The binder covered a patch of the cyclophilin-like domain-containing protein from Entomomonas moraniae that was built mostly from strands and loops. Aromatic rings lay there among acidic, basic and small polar side chains. A 94-residue minibinder met this surface with its first and third helices.

Target sequence: MNNSEVRVRFTFNGKQAIAVLNDNPTTRSMLAQLPITLPFEDYSRTEKITYFPNKLSKQDAPAGHAASAGDITCYGPWGNLAIFYKSFPYSNGLIYMGKFESGFEELSRQGNKFDVTIELME

Starting binder: NNNFFSEEEEERLREIENEVADALESMKEGEDIEENAEIIKEILPEMNLKELKRLLRIIAMYYDAAVAEGADPEAIAEIEELVIEALSLIEELQ

The two are predicted to dock like this:
Amino acid sequence: MNNSEVRVRFTFNGKQAIAVLNDNPTTRSMLAQLPITLPFEDYSRTEKITYFPNKLSKQDAPAGHAASAGDITCYGPWGNLAIFYKSFPYSNGLIYMGKFESGFEELSRQGNKFDVTIELME
Amino acid sequence: NNNFFSEEEEERLREIENEVADALESMKEGEDIEENAEIIKEILPEMNLKELKRLLRIIAMYYDAAVAEGADPEAIAEIEELVIEALSLIEELQ
């Protein structure tokens, strides 16, 4: 079971959310850049997105993913991080990275722009 | 680099993205397909490269969703045309 192996904390506006990540080339490329503080923004009232200094890897990624609210993903063509706060049907190029286990609702309620510090837990 | 947009420009882009998403949702539901496609067709040529790339992702996501949900063939075809148009405009600007 992979969901208990790597936890990442997202801290924003005095609040936090905890995510559990799968182990794949995409998640490894994100973890290699932590800890980091990045500006997040709302995208199409569906996602909170940000860009790491180095594009996230799409090596060996499946063709796509059908996102659920709380999913942490990468849109392969952009190499970004995209957190879905609404479910969306299958999308080509979308790479599943993991999902939040706590605090997601508060993250989803953040405004159009906010800063997040992301760091590996234990 | 998103830091180049003024606050007014960022708000305008967000409003446009939301209008495009709303039009695409209506098309996927089979509502006013041609009218909603026309709204987007009039928006795309006015966008710069960064804006086009952001809109293209929205359009592509709705194309995939329309196919996955078995939307009206006319809606799928119209959304596909919008994807192609956005790609063509991006190529012209690069």

All structures were models, and all binding effects were computed from them rather than measured. Each candidate added mutations to the working design, the best sequence up to that point. Residues belong to the binder unless identified as the target's.

The first candidate combined E25Q, I58L and E80K. I58, in helix 3, rested against target Y43 and S44, while neither glutamate had a lasting target contact. The calculation favored the set, and it became the working design. L58 stayed against target S44 and made a backbone hydrogen bond with target Y43. Leucine suits a helix better than the β-branched isoleucine, which may have helped, although the two charge changes could also have contributed.

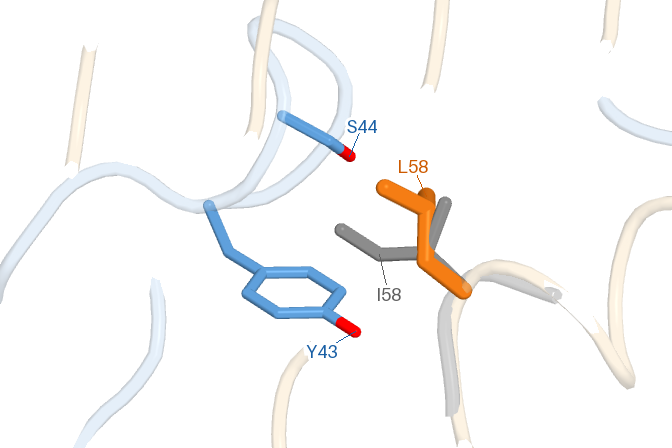
I58L beside target Y43 and S44, with the old side chain gray, the new one orange and target residues blue. Here and below, any dashes link polar atoms that lie close in one sampled model; some don't hold up in repeat predictions, and the text doesn't count them.

Next came N18I, R54F and R57V. N18 touched target R45. R54 formed a salt bridge with target E41 and a backbone hydrogen bond with target Y43, while R57 paired with target E47 and lay against the target's Y43, Y75 and W78. These mutations were predicted to impair binding and were dropped. The binder sat differently, with I18 on target Y43, F54 on target W78 and V57 without a steady partner. Hydrophobic contact apparently could not replace the salt bridges.

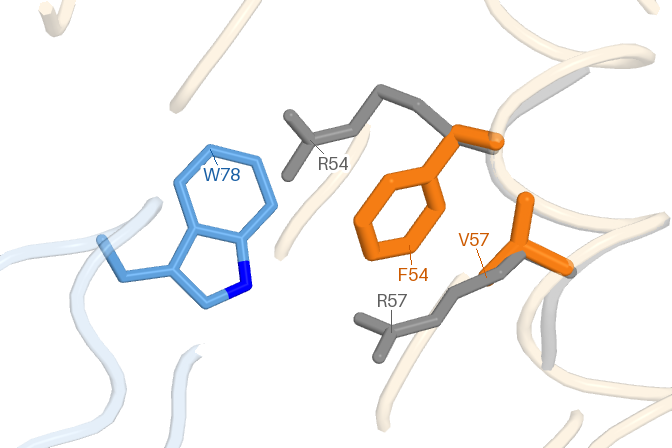
R57V and R54F near target W78, with the old binder laid onto the new pose.

R57N and M61H changed the arginine paired with target E47 and the methionine lying on target F84 and F88. This candidate was strongly disfavored, and the binder could not be placed reliably. Asparagine is probably too short to span the rings and lacks arginine's charge, while histidine is more polar and less pliable than methionine.

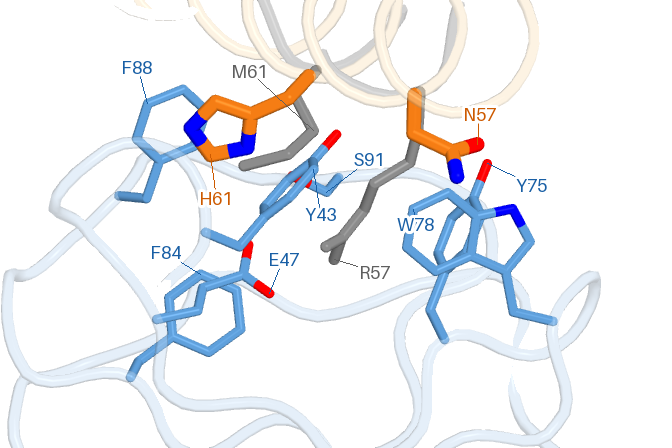
R57N and M61H on the earlier pose, near target Y43, E47, F84 and F88.

Another candidate carried R54K, Y62D and D64K. R54 bridged to target E41, Y62 leaned on target F88, and D64 touched target S91 and hydrogen-bonded to target N92. Predicted binding fell sharply, and no dependable arrangement emerged. Lysine preserved the charge at 54, but a carboxylate beside a phenyl ring and a charge reversal at 64 were both plausible liabilities.

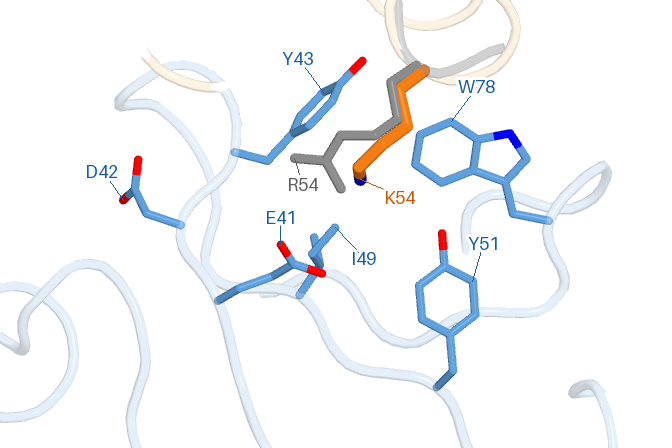
R54K on the earlier pose, near target E41, D42 and Y43.

R57E and E69R reversed two charges in helix 3, where R57 met target E47 and E69 touched target P89. The calculation heavily disfavored the pair and left the binder's position uncertain. A glutamate at 57 would face the target's own glutamate, so repulsion was a likely cause.

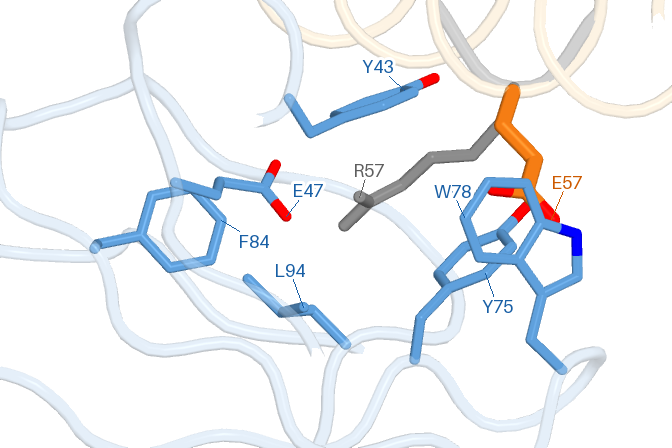
R57E on the earlier pose, among target Y43, E47, Y75 and W78.

R54A, R57T and E69F replaced the partners of target E41, E47 and P89, respectively. They were predicted to impair binding severely, with no trustworthy model of the complex. Small neutral residues presumably supplied neither the arginines' charge nor their long surfaces for contact with aromatic rings.

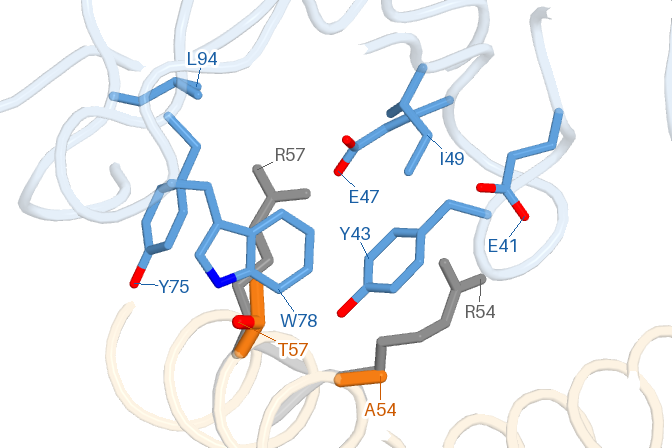
R57T and R54A on the earlier pose, near target E41, Y43 and E47.

E10Q, R14V and L58H followed. In helix 1, E10 formed a salt bridge with target K113 and R14 touched target N112, while L58 adjoined target Y43 and S44. The combination was strongly disfavored, and its contacts could not be assigned. Losing a charge pair or partly burying a polar histidine might each have been costly.

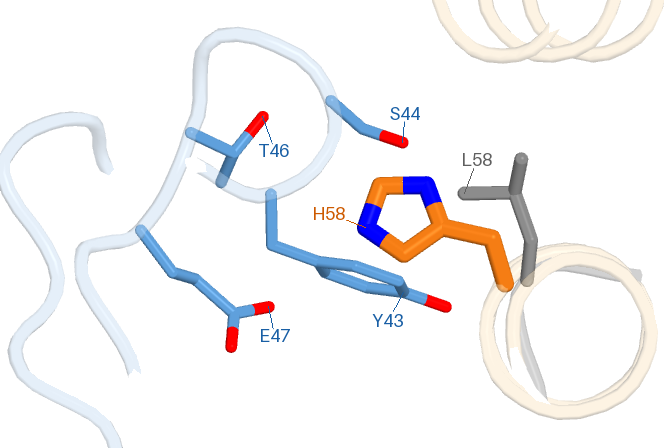
L58H beside target Y43, S44, T46 and E47.

A21T and S88A altered positions in helices 1 and 4 that had no regular contact with the target. The pair was predicted to improve binding and joined the working design. T21 hydrogen-bonded to target S44, and nearby N18 gained hydrogen bonds with target R45. A small hydroxyl side chain seemed well matched to this polar loop, though alanine at 88 may also have steadied its helix.

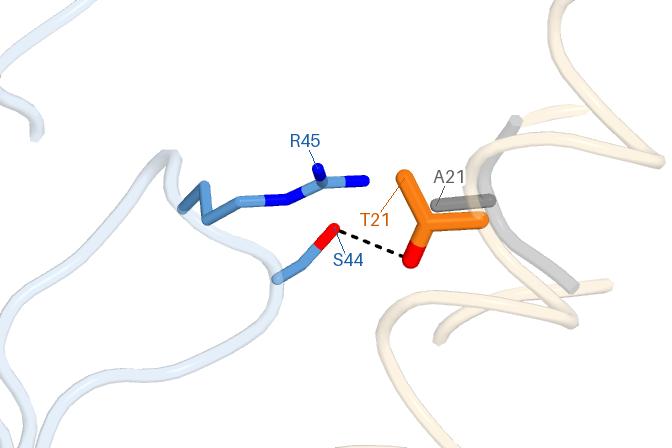
A21T beside target S44 and R45.

F4E was then paired with T21A. F4, in the binder's opening loop, had no steady partner at this stage, and T21 held its hydrogen bond to target S44. The calculation disfavored this candidate, so threonine stayed. A21 only grazed target S44, and N18 lost a hydrogen bond to target R45. This reversal supported a role for threonine, although F4E prevented a clean test.

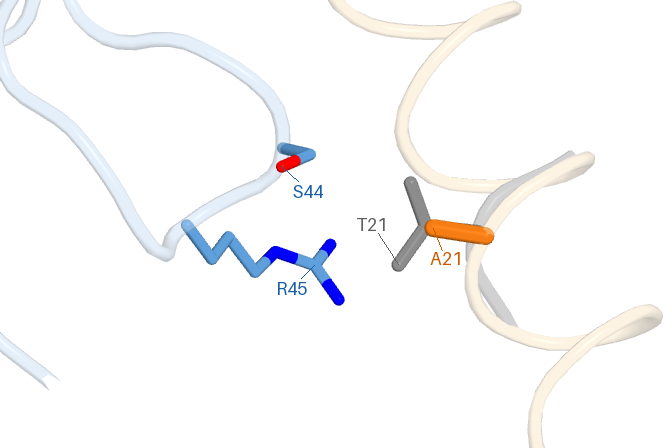
T21A beside target S44 and R45.

Of the positions changed by S26A, A68E and I84E, only A68 reached the target, brushing its P89. Predicted binding was about the same, and the working design stood. E68 lay against target P89 and Y90, but N18 lost a hydrogen bond to target R45, so gain and loss may have cancelled.

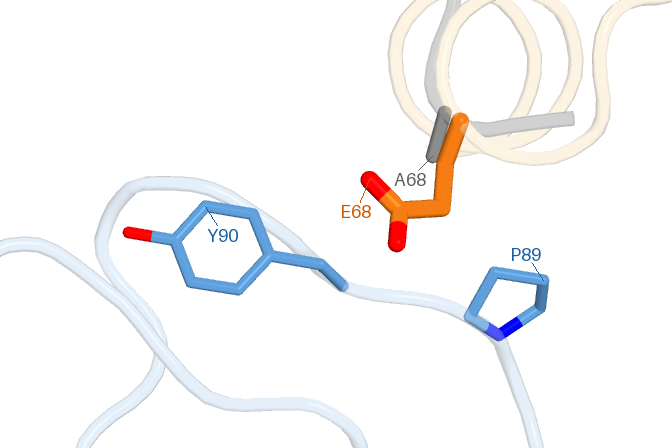
A68E beside target P89 and Y90.

N18D, M61Q and D64Y altered the residues engaging target R45, F88 and N92, respectively. A large loss of binding was predicted, and the binder found no reliable placement. Aspartate might seem a natural partner for arginine, but any benefit was perhaps outweighed by a polar amide against target F88 and a bulky ring in place of the compact D64.

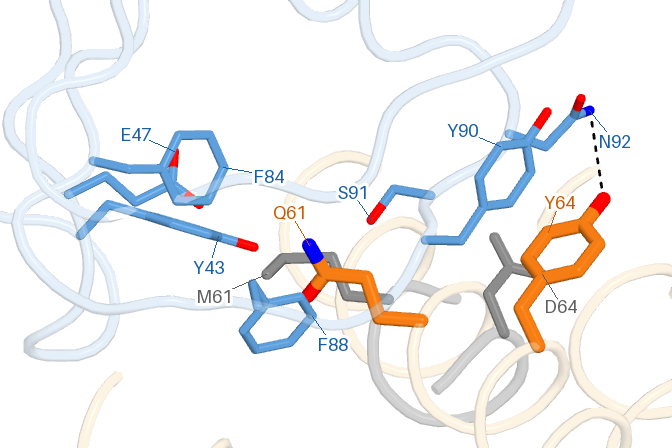
D64Y and M61Q near target F84, F88, S91 and N92.

The next candidate carried T21S, R54W and L58W. T21 bonded to target S44, R54 paired with target E41, and L58 nestled against target Y43 and S44. It was heavily disfavored by the calculation, which gave no convincing complex. Two tryptophans a helical turn apart may have crowded target Y43, besides removing a positive charge.

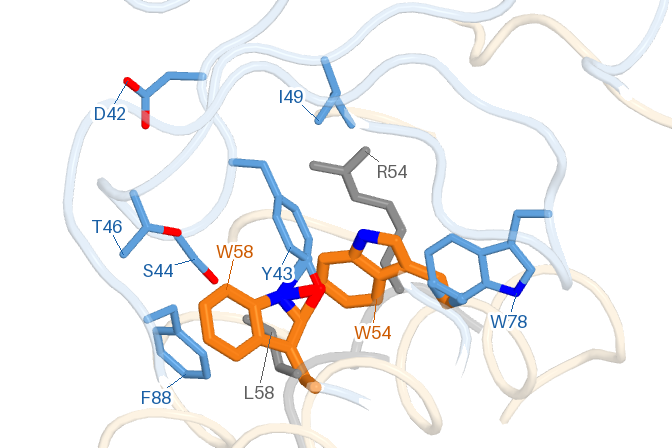
R54W and L58W near target D42, Y43, S44 and W78.

L13F was tried with A68E. L13 had no steady target contact, and A68 skimmed target P89. The calculation was essentially indifferent, and neither was retained. E68 again reached target P89 and Y90, while E17 and R54 gained hydrogen bonds to the backbone of target S44 and D42, respectively. L58, however, lost its packing against target Y43. New contacts alone did not guarantee a better prediction.

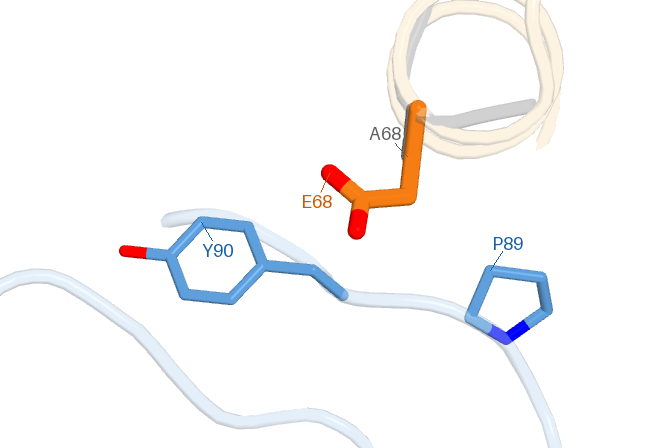
A68E with target P89 and Y90.

T21Q, D22E and A65I each enlarged a side chain. T21 hydrogen-bonded to target S44, D22 formed a salt bridge with target R45, and A65 sat against target F88 and P89. Together they were predicted to impair binding greatly, leaving the interface unresolved. These sites may have had little spare room, so that longer side chains held the helices away.

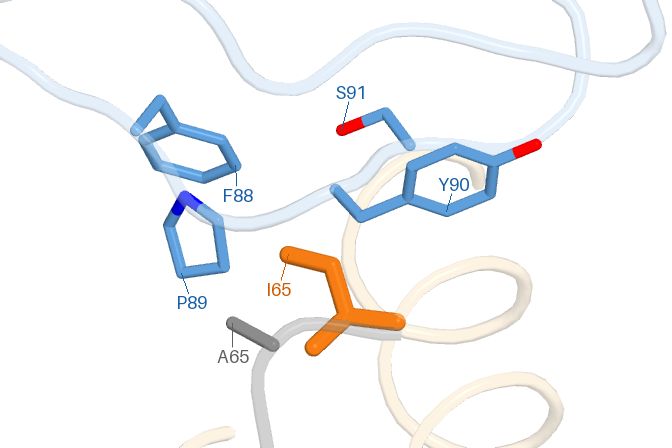
A65I near target F88, P89, Y90 and S91.

K53Y, L58F and D64I all fell in helix 3. K53 lightly touched target W78, L58 met target Y43 and S44, and D64 bonded to target N92. The calculation strongly disfavored them and settled on no clear arrangement. An isoleucine side chain cannot make aspartate's hydrogen bonds, and a ring at 58 may again have fitted poorly.

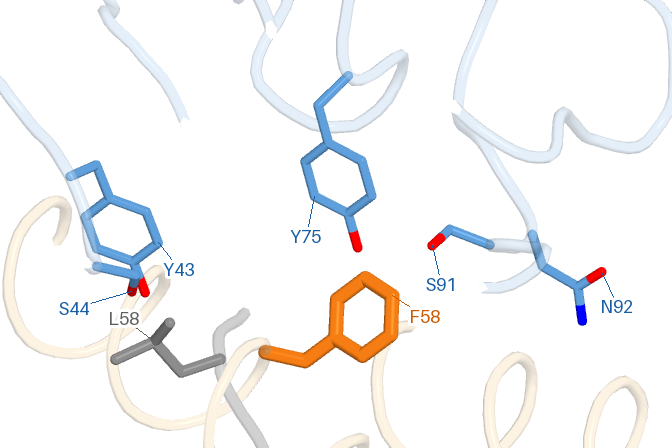
L58F near target Y43, S44 and Y75.

R54W, R57Y and E69I returned to the arginines paired with target E41 and E47 and the glutamate on target P89. Binding was predicted to be far weaker. In a shifted pose, W54 lay on target Y43 and I49, Y57 on target Y75 and W78, and I69 on target P89. The arginines' salt bridges were gone, as were the T21 bond to target S44 and contacts with target N112 and S91. Rings could evidently reach this aromatic patch, but seemed a poor substitute for charge pairing.

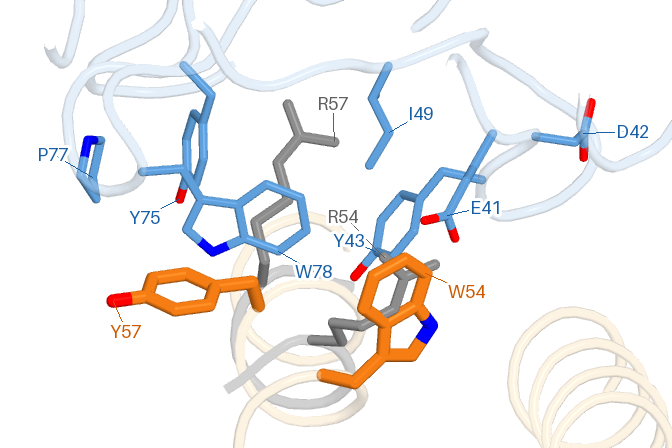
R57Y and R54W among target E41, Y43, I49, Y75 and W78.

L13F, S26A and I59F involved only residues without lasting target contacts. This candidate was favored by the calculation and became the working design. None of the new side chains engaged the target, although E17 gained a hydrogen bond to the backbone of target S44. That bond had appeared before without a net benefit, so the contacts did not explain the result. Better packing within the binder was one possibility.

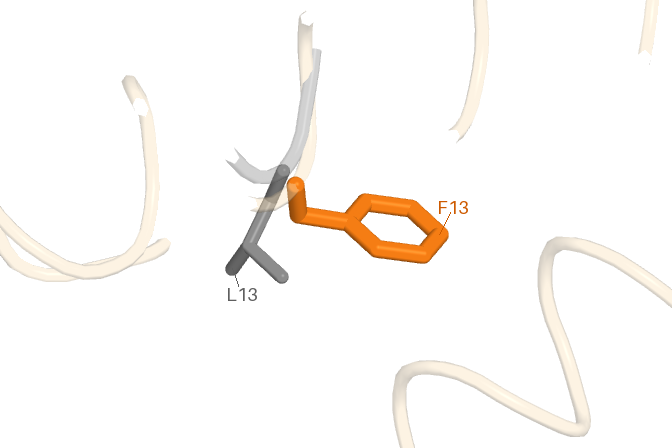
L13F, with no target residue close enough to be drawn.

K28V, A68E and L87E came next. A68 just reached target P89 and Y90, and the other two had no steady target partner. Predicted binding hardly moved, and the mutations were set aside. E68 made only the same glancing contact, consistent with a tolerant position at the rim.

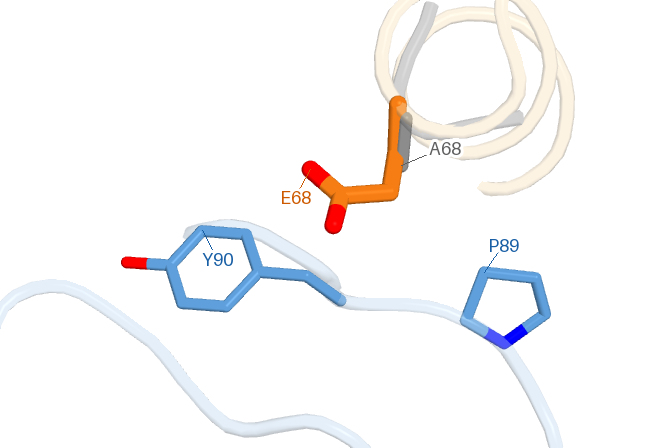
A68E next to target P89 and Y90.

F4S, F5Y and Y62M changed three aromatic residues. F4 by now rested on target E41, F5 grazed target K113, and Y62 lay against target F88. The calculation disfavored this set by a wide margin. Neither S4 nor Y5 held a target contact, and N18 lost a hydrogen bond to target R45, although M62 still met target F88 and M61 regained target F84. The opening loop may have mattered more than its modest contacts suggested, or methionine may have replaced the ring poorly.

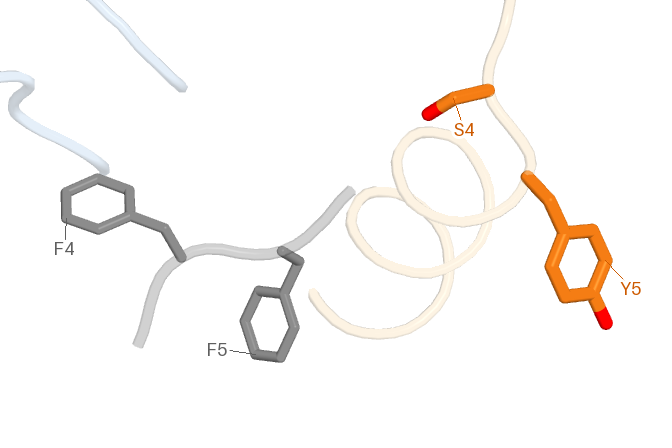
F4S and F5Y, with the old binder laid onto the new pose and no target residue close enough to be drawn.

The best design overall carried L13F, A21T, E25Q, S26A, I58L, I59F, E80K and S88A. It was predicted to bind far better than the start, and its interface was modelled with confidence.

Final binder: NNNFFSEEEEERFREIENEVTDALQAMKEGEDIEENAEIIKEILPEMNLKELKRLLRLFAMYYDAAVAEGADPEAIAEIKELVIEALALIEELQ

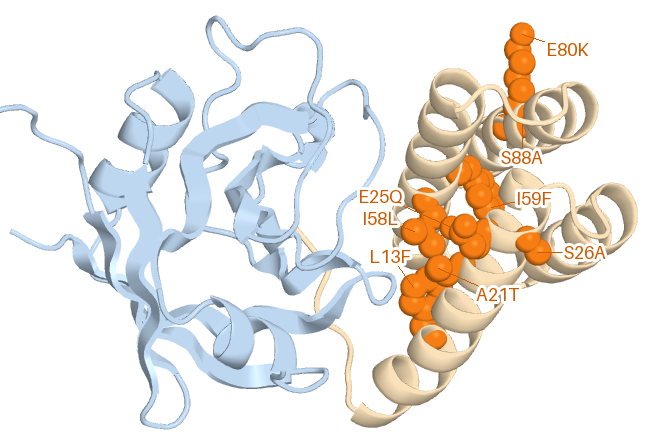
The final complex, with the target pale blue, the binder pale orange and side chains that differ from the start as orange spheres.

Against this target, the predictions favored a helix 3 with arginines at 54 and 57, able to pair with target E41 and E47 while lying along the target's Y43, Y75 and W78. They favored leucine at 58 beside target Y43, methionine at 61 and tyrosine at 62 on target F88, a small alanine at 65, and aspartate at 64 to hydrogen-bond with target N92. In helix 1, the polar E17, N18, T21 and D22 suited target S44 and R45, while N3 and F4 in the opening loop reached target Y51 and E41. Glutamate at 68 brought no evident gain, whereas some changes away from the interface did.

The combinations to avoid were those that replaced the arginines, put rings at 58, made 61 or 62 more polar, gave up D64 or F4, or enlarged 21, 22 and 65 together. Because mutations always came in groups, these preferences remained inferences for any single position. The calculation favored keeping the charged and aromatic contacts intact while making small adjustments beside them and changes within the binder.